# Editing a minibinder against a type II toxin-antitoxin system RelE family toxin

The target was a type II toxin-antitoxin system RelE family toxin from Enterobacterales.

Target sequence: MKLLFQETKSFEEDLRKLPEKLKEKVINSINEQSLSFAEKQIANSKKIKRLAQSNHCLNSESSLYELKVDLKTRVILSIDDDPLFGQVIFTLYRVVSPKDFQVALKNISEALYQRSKN

Starting binder: MVEEYIKRLEELAKKAKPEEREIVETLIDSLKEVKTKLNLILLVEVFKSIRDRNRGKGYPYPDEVVEVLEEFIKVYDDNN

The two are predicted to dock like this:
């Protein structure tokens, strides 16, 4: 099973603004979760949780997740398991503080809904 | 240039134990789809974690694969 990573421009910008030690921490946290998923272990750790989807997000084939890097740092990502092509795609959307999380999540969800209609 | 590194990894996969070869071949397939240096860095960190988990257990192969991957990162340019 292939592991693939994609990132948004916003994710790149968020990451670039972080101190180098925190960038490393973010990358390591993503790596830990991707490795667990590749080994077919359940991603039910305390650091990652599947987000509830609103009705306007129901047509998405992927689920959004919150990854807790530390007390002040969250990653919003999606995991797309495609067994037909034998691949898993991690899409990295944002790196934000808990304060900004709900606004960032709303913006991502709305953008994904609009993409699915087109 | 990507083909050069893919070929080197394919040769290393042929030397791998059967149970370990699948991991290296899966990495090779993923590398063919890399589009940014950040994609490459994330993939390499996964493989380094696999190496670290096996280092103390007599698994001799991951260091050579990681060495090739680290060379690849050094020469990878999003603009090339």

Every structure here was computed, and every effect comes from a prediction model's score for the interface rather than from measurement.

## Step 1: E33P + E45D + I50F

E33P + E45D + I50F was predicted to weaken binding, so the starting design remained the parent. In binder helix 2, E33 had formed a salt bridge with target K2 and lain against L4. In helix 3, E45 had touched target N31, and I50 had touched target L35. The variant could not be placed reliably. Proline removes the charge and disrupts helices, a plausible cause, though the edits were not separated.

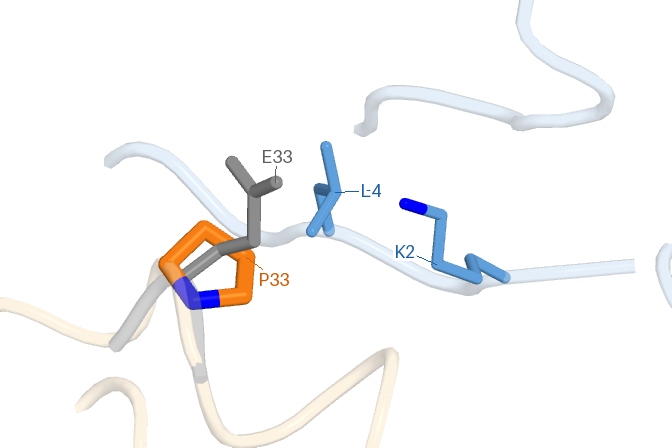
E33P beside target K2 and L4, with the old side chain gray, the new one orange and target residues blue. In every panel, a dashed line is a polar contact in that particular model; some don't hold up in repeat predictions, and the text doesn't count them.

## Step 2: E45K

E45K made the binder less likely to bind, by the model, and was dropped. Glutamate had rested against target N31; with lysine, the model found no dependable arrangement of the complex. A long, positive side chain apparently suited this spot poorly.

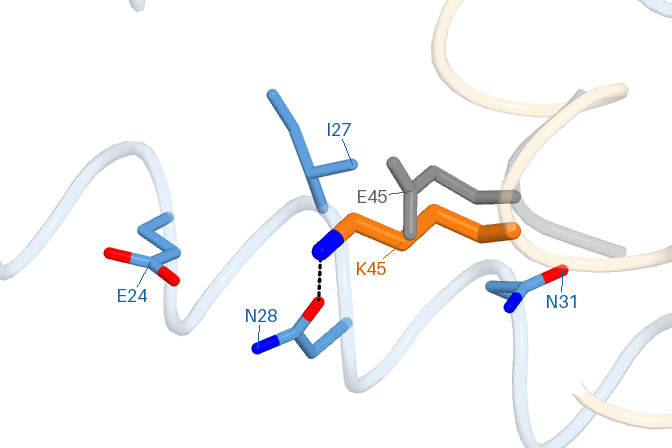
E45K near target E24, I27, N28 and N31.

## Step 3: V46N

V46N, in helix 3, gave a better predicted binder and became the parent. Valine had packed against target F5 and N31, with a backbone hydrogen bond to N31. Asparagine kept that bond and the F5 contact, reached target L35, and added a side-chain hydrogen bond to N31. Amides can both donate and accept hydrogen bonds, so pairing the two asparagines probably helped.

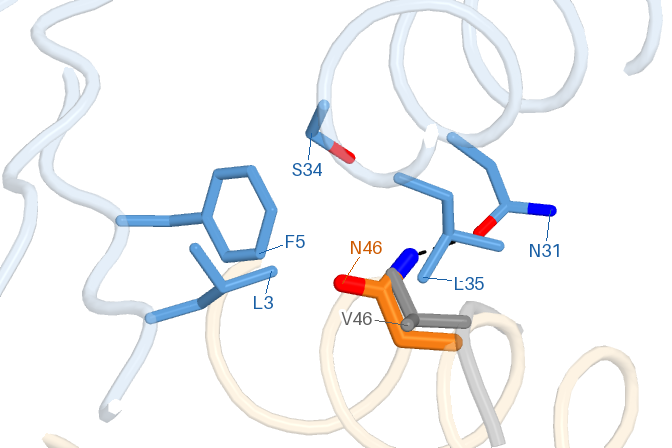
V46N among target L3, F5, N31, S34 and L35.

## Step 4: E33S + N46D

E33S + N46D was expected to hurt and was discarded. The binding geometry became uncertain. Serine could not replace the salt bridge to target K2, while aspartate put a charge beside target F5 and lacked the amide's ability to donate a hydrogen bond to N31. Either could have been responsible.

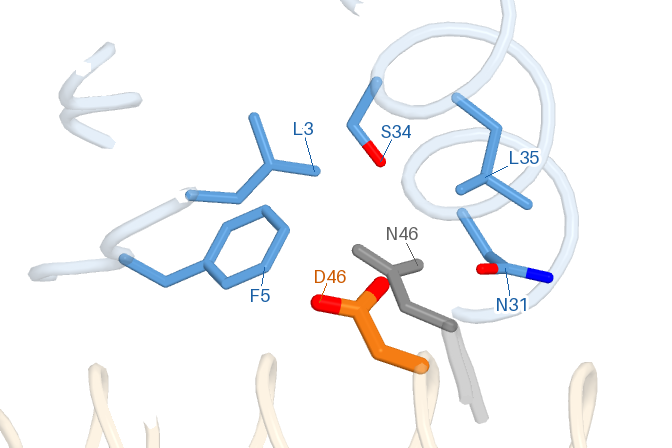
N46D, laid onto the earlier design's pose, with target F5, N31 and L35.

## Step 5: D29S + E45N + N79E

D29S + E45N + N79E was superior by the score, and all three edits were carried forward. In helix 2, D29 had only grazed target K2, whereas serine hydrogen-bonded to it. N45 likewise turned a marginal contact with target N31 into packing and a hydrogen bond. Loop position 79 made no lasting contact either way.

Target N31 also changed partners, gaining a bond to the backbone of binder L42 while losing those to binder S49 and the N46 backbone. The shorter neutral side chains may have fitted better, but this step could not divide the credit.

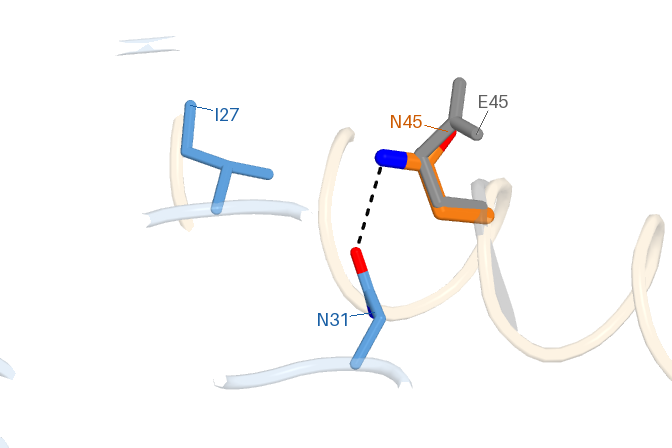
E45N beside target I27 and N31.

## Step 6: N39Q

N39Q, in helix 3, was predicted to strengthen binding and joined the parent. Asparagine had hydrogen-bonded to target E7 and the backbone of target F5. Glutamine kept both bonds and also packed against F5. Its extra methylene seemed to improve the fit to this strand while preserving the amide.

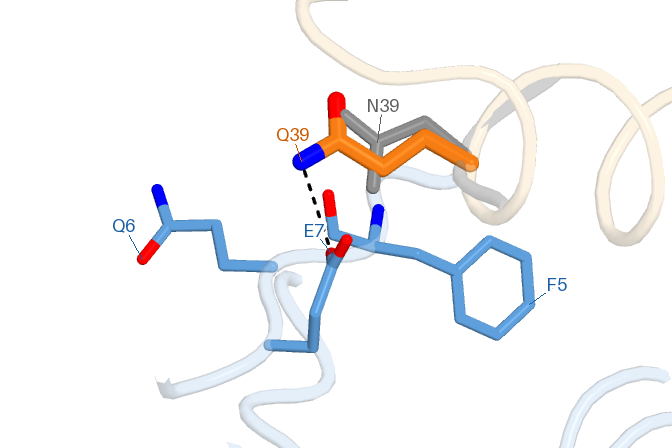
N39Q alongside target F5, Q6 and E7.

## Step 7: S30T + Q39N + N45G

S30T + Q39N + N45G produced a far poorer predicted binder and was set aside. In helix 2, S30 had hydrogen-bonded to the backbone of target L3, but threonine only skimmed K2, L3 and L4. Q39N undid the previous gain in packing against target F5. Glycine, which has no side chain and destabilizes helices, gave up the hydrogen bond to target N31. These losses presumably outweighed a new contact between binder I41 and target I27.

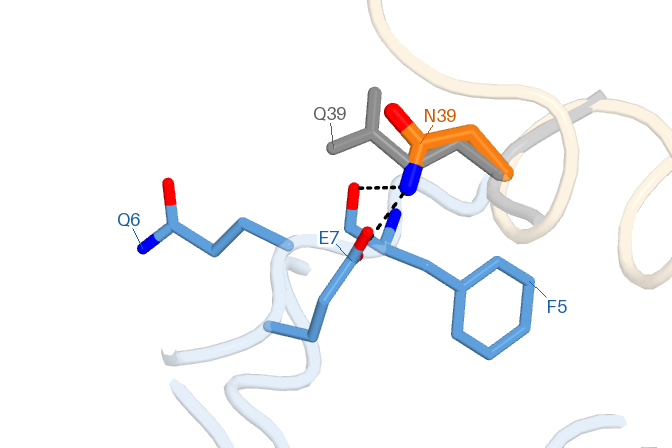
Q39N alongside target F5, Q6 and E7.

## Step 8: S30A

S30A left predicted binding about the same, and the parent kept serine. Lacking a hydroxyl, alanine lost the bond to the target L3 backbone and leaned against target K2 instead. Binder Q39 also lost its bond to the target F5 backbone. The serine's bond therefore appeared dispensable, at least with a small, helix-friendly replacement.

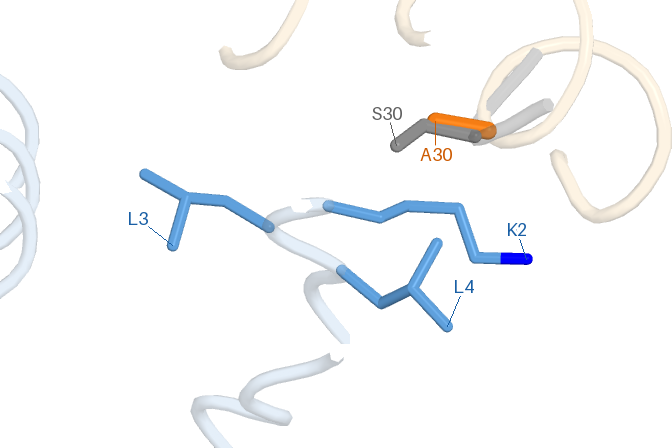
S30A beside target K2, L3 and L4.

## Step 9: T36Y + Q39I + N46H

With T36Y + Q39I + N46H, the design was much less likely to bind, by the model, and the parent stood. Binder T36, in a loop, and Q39 had both hydrogen-bonded to target E7, while N46 had bonded to target N31 and S34. The variant had no trustworthy placement. Isoleucine cannot make side-chain hydrogen bonds, and the two rings may have crowded their sites, but no edit could be singled out.

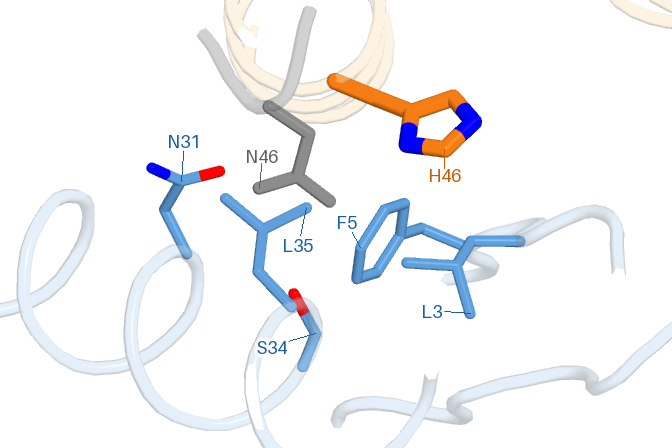
N46H among target F5, N31, S34 and L35.

## Step 10: R53K

R53K, in helix 3, was level with the parent by the score and was not adopted. Arginine had lain against target L35 and formed a salt bridge with target E39. Lysine, also positive, kept the bridge, and losing the L35 contact had no evident cost.

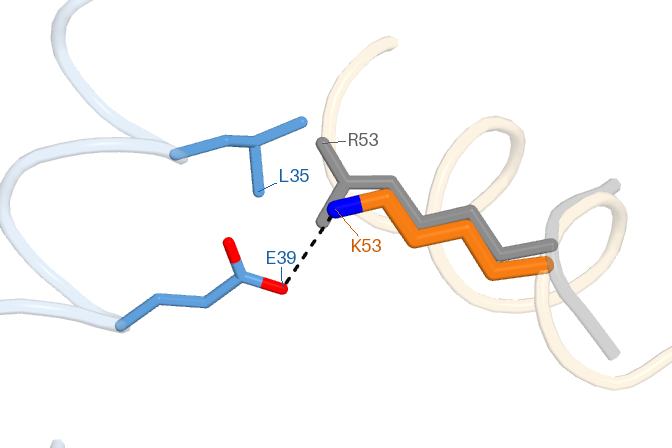
R53K near target L35 and E39.

## Step 11: K17I

K17I was expected neither to help nor to hurt, and was not kept. Neither residue at this binder loop position made steady contact with the target, which probably explained why exchanging a charge for a hydrophobic group mattered so little.

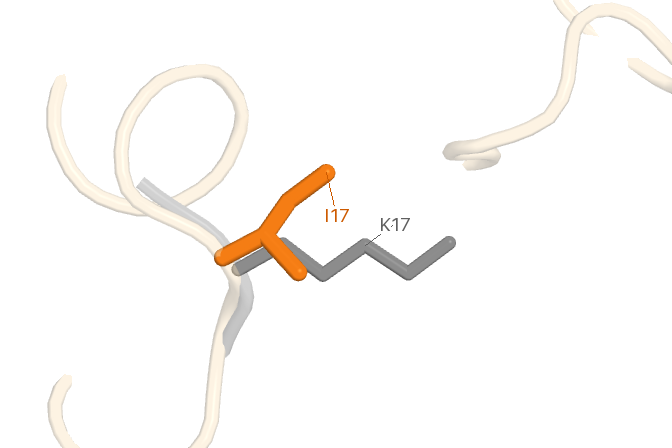
K17I, with no target residue close enough to be drawn.

## Step 12: L42Y + N45P

L42Y + N45P was predicted to weaken binding greatly and was rejected. In helix 3, L42 had nestled against target F5 and I30, and both its backbone and the N45 side chain had hydrogen-bonded to target N31. The model could no longer settle on a complex. Tyrosine may have been too large for the hydrophobic site, or proline may have distorted the helix.

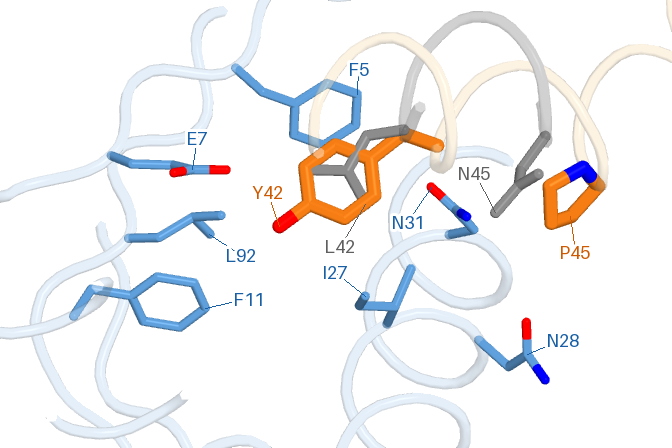
L42Y + N45P facing target F5, F11, I27 and N31.

## Step 13: S49N + P60K

S49N + P60K yielded a better predicted binder, which became the parent. In helix 3, S49 had just brushed target L35, and asparagine brushed both L35 and N31. Loop position 60 had no persistent target contact before or after. These faint contacts did not explain the gain.

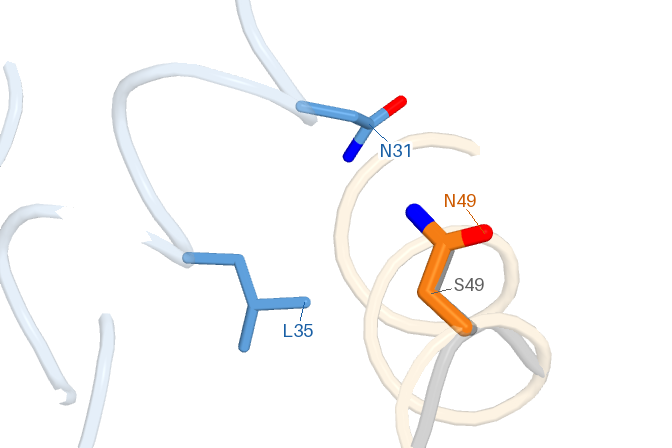
S49N near target N31 and L35.

## Step 14: Q39E

Q39E was inferior by the score, so glutamine stayed. Glutamate lay along target F5, Q6 and E7 and bonded to the E7 backbone, but lost glutamine's hydrogen bonds to the F5 backbone and the E7 side chain. Binder T36 also stopped packing against target E7. The likely trouble was replacing a hydrogen-bond donor with a negative charge beside another glutamate.

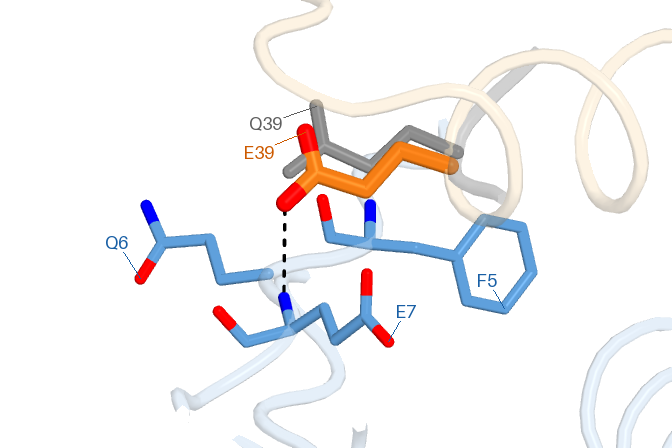
Q39E alongside target F5, Q6 and E7.

## Step 15: R53H

R53H made little difference to predicted binding and was not retained. Histidine, shorter and mostly uncharged, lost the salt bridge and scarcely reached target E39. Elsewhere, binder L43 and N46 gained contact with target L3, while N46 lost its bond to target N31 and binder I50 left target L35. Either the bridge contributed little or the rearrangement compensated.

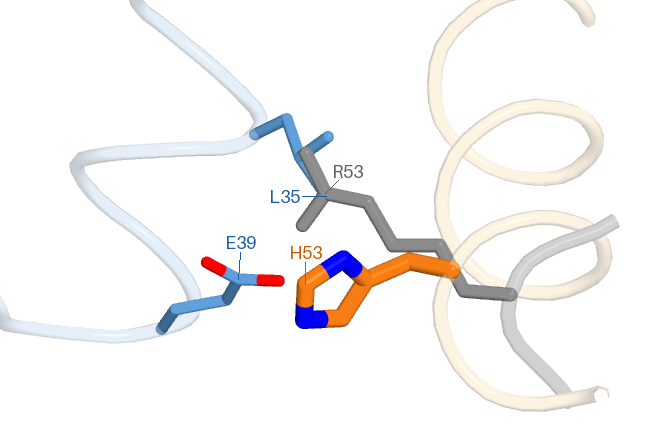
R53H near target L35 and E39.

## Step 16: R53K

On the current parent, R53K was about as likely to bind, by the model, and arginine stayed. This time lysine preserved both the salt bridge to target E39 and the packing against L35, consistent with the two long, positive side chains being interchangeable.

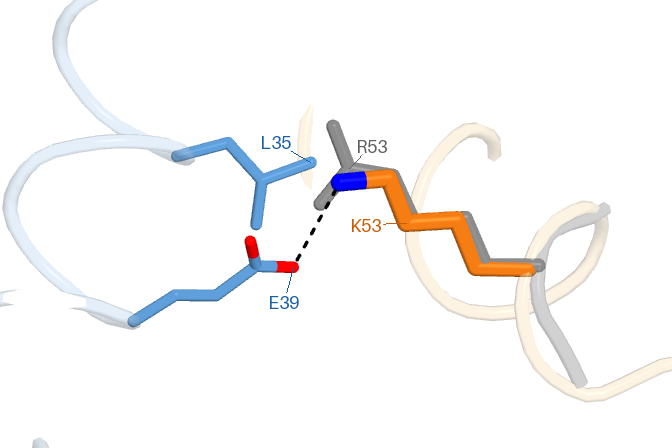
R53K with target L35 and E39.

## Step 17: S30A

S30A scored about the same as the current parent and was not taken up. Alanine again traded the bond to the target L3 backbone for contact with K2, and binder N46 lost its bond to target S34. The result reinforced the inference that this hydroxyl was optional.

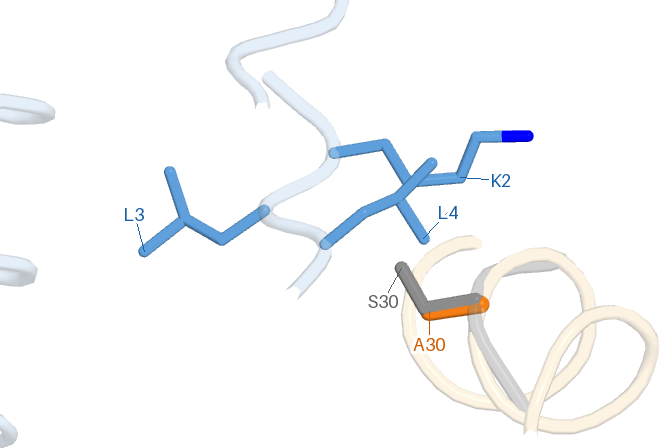
S30A next to target K2, L3 and L4.

## Step 18: N45E

N45E was expected to hurt, and asparagine was retained. Restoring the original glutamate removed the hydrogen bond and packing with target N31, leaving only glancing contacts with I27 and N31. This lone reversal suggested that the short, neutral amide had contributed to the gain in step 5.

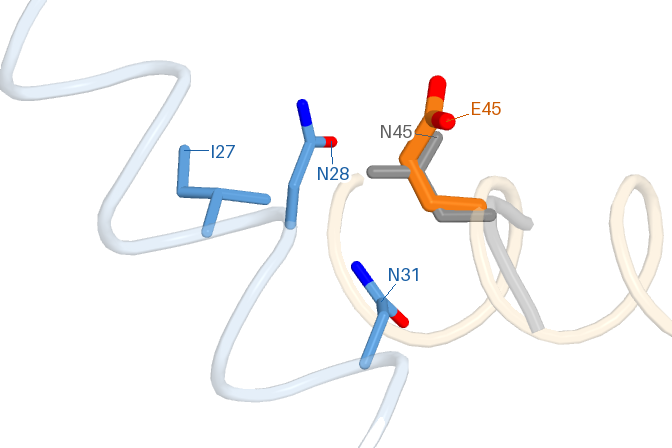
N45E near target I27, N28 and N31.

## The final design

The best design came from step 13 and carried D29S + N39Q + E45N + V46N + S49N + P60K + N79E. It was a far better predicted binder than the start, with a confidently modelled interface.

Final binder: MVEEYIKRLEELAKKAKPEEREIVETLISSLKEVKTKLQLILLVNNFKNIRDRNRGKGYKYPDEVVEVLEEFIKVYDDEN

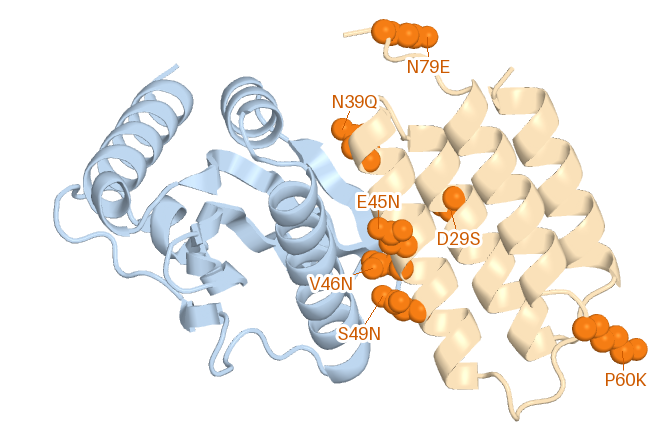
The whole final complex, with the target pale blue, the binder pale orange and side chains that differ from the start as orange spheres.

## What the target wants from a binder

The predictions favored neutral amides at three positions in binder helix 3: glutamine at 39, against target F5 and E7, and asparagines at 45 and 46, around target N31 and S34. Each had support from a single edit.

Beside them, binder L38, L42 and L43 covered the hydrophobic surface formed by target F5, F11, L15, I27 and I30, and binder I50 met target L35. Binder S29 and E33 engaged target K2, and binder T36 bonded to target E7. These roles rested on modelled contacts and combined edits, without individual tests. Binder position 30 accepted serine or alanine, and 53 accepted arginine, lysine or histidine.

The predictions argued against glutamate at binder position 39 and either glutamate or lysine at 45. Proline or glycine in the contacting helices, and rings at 36, 42, 46 or 50, also warranted caution, although they appeared only in combinations. Binder D78 remained close to target E12, a pairing of like charges whose effect was untested.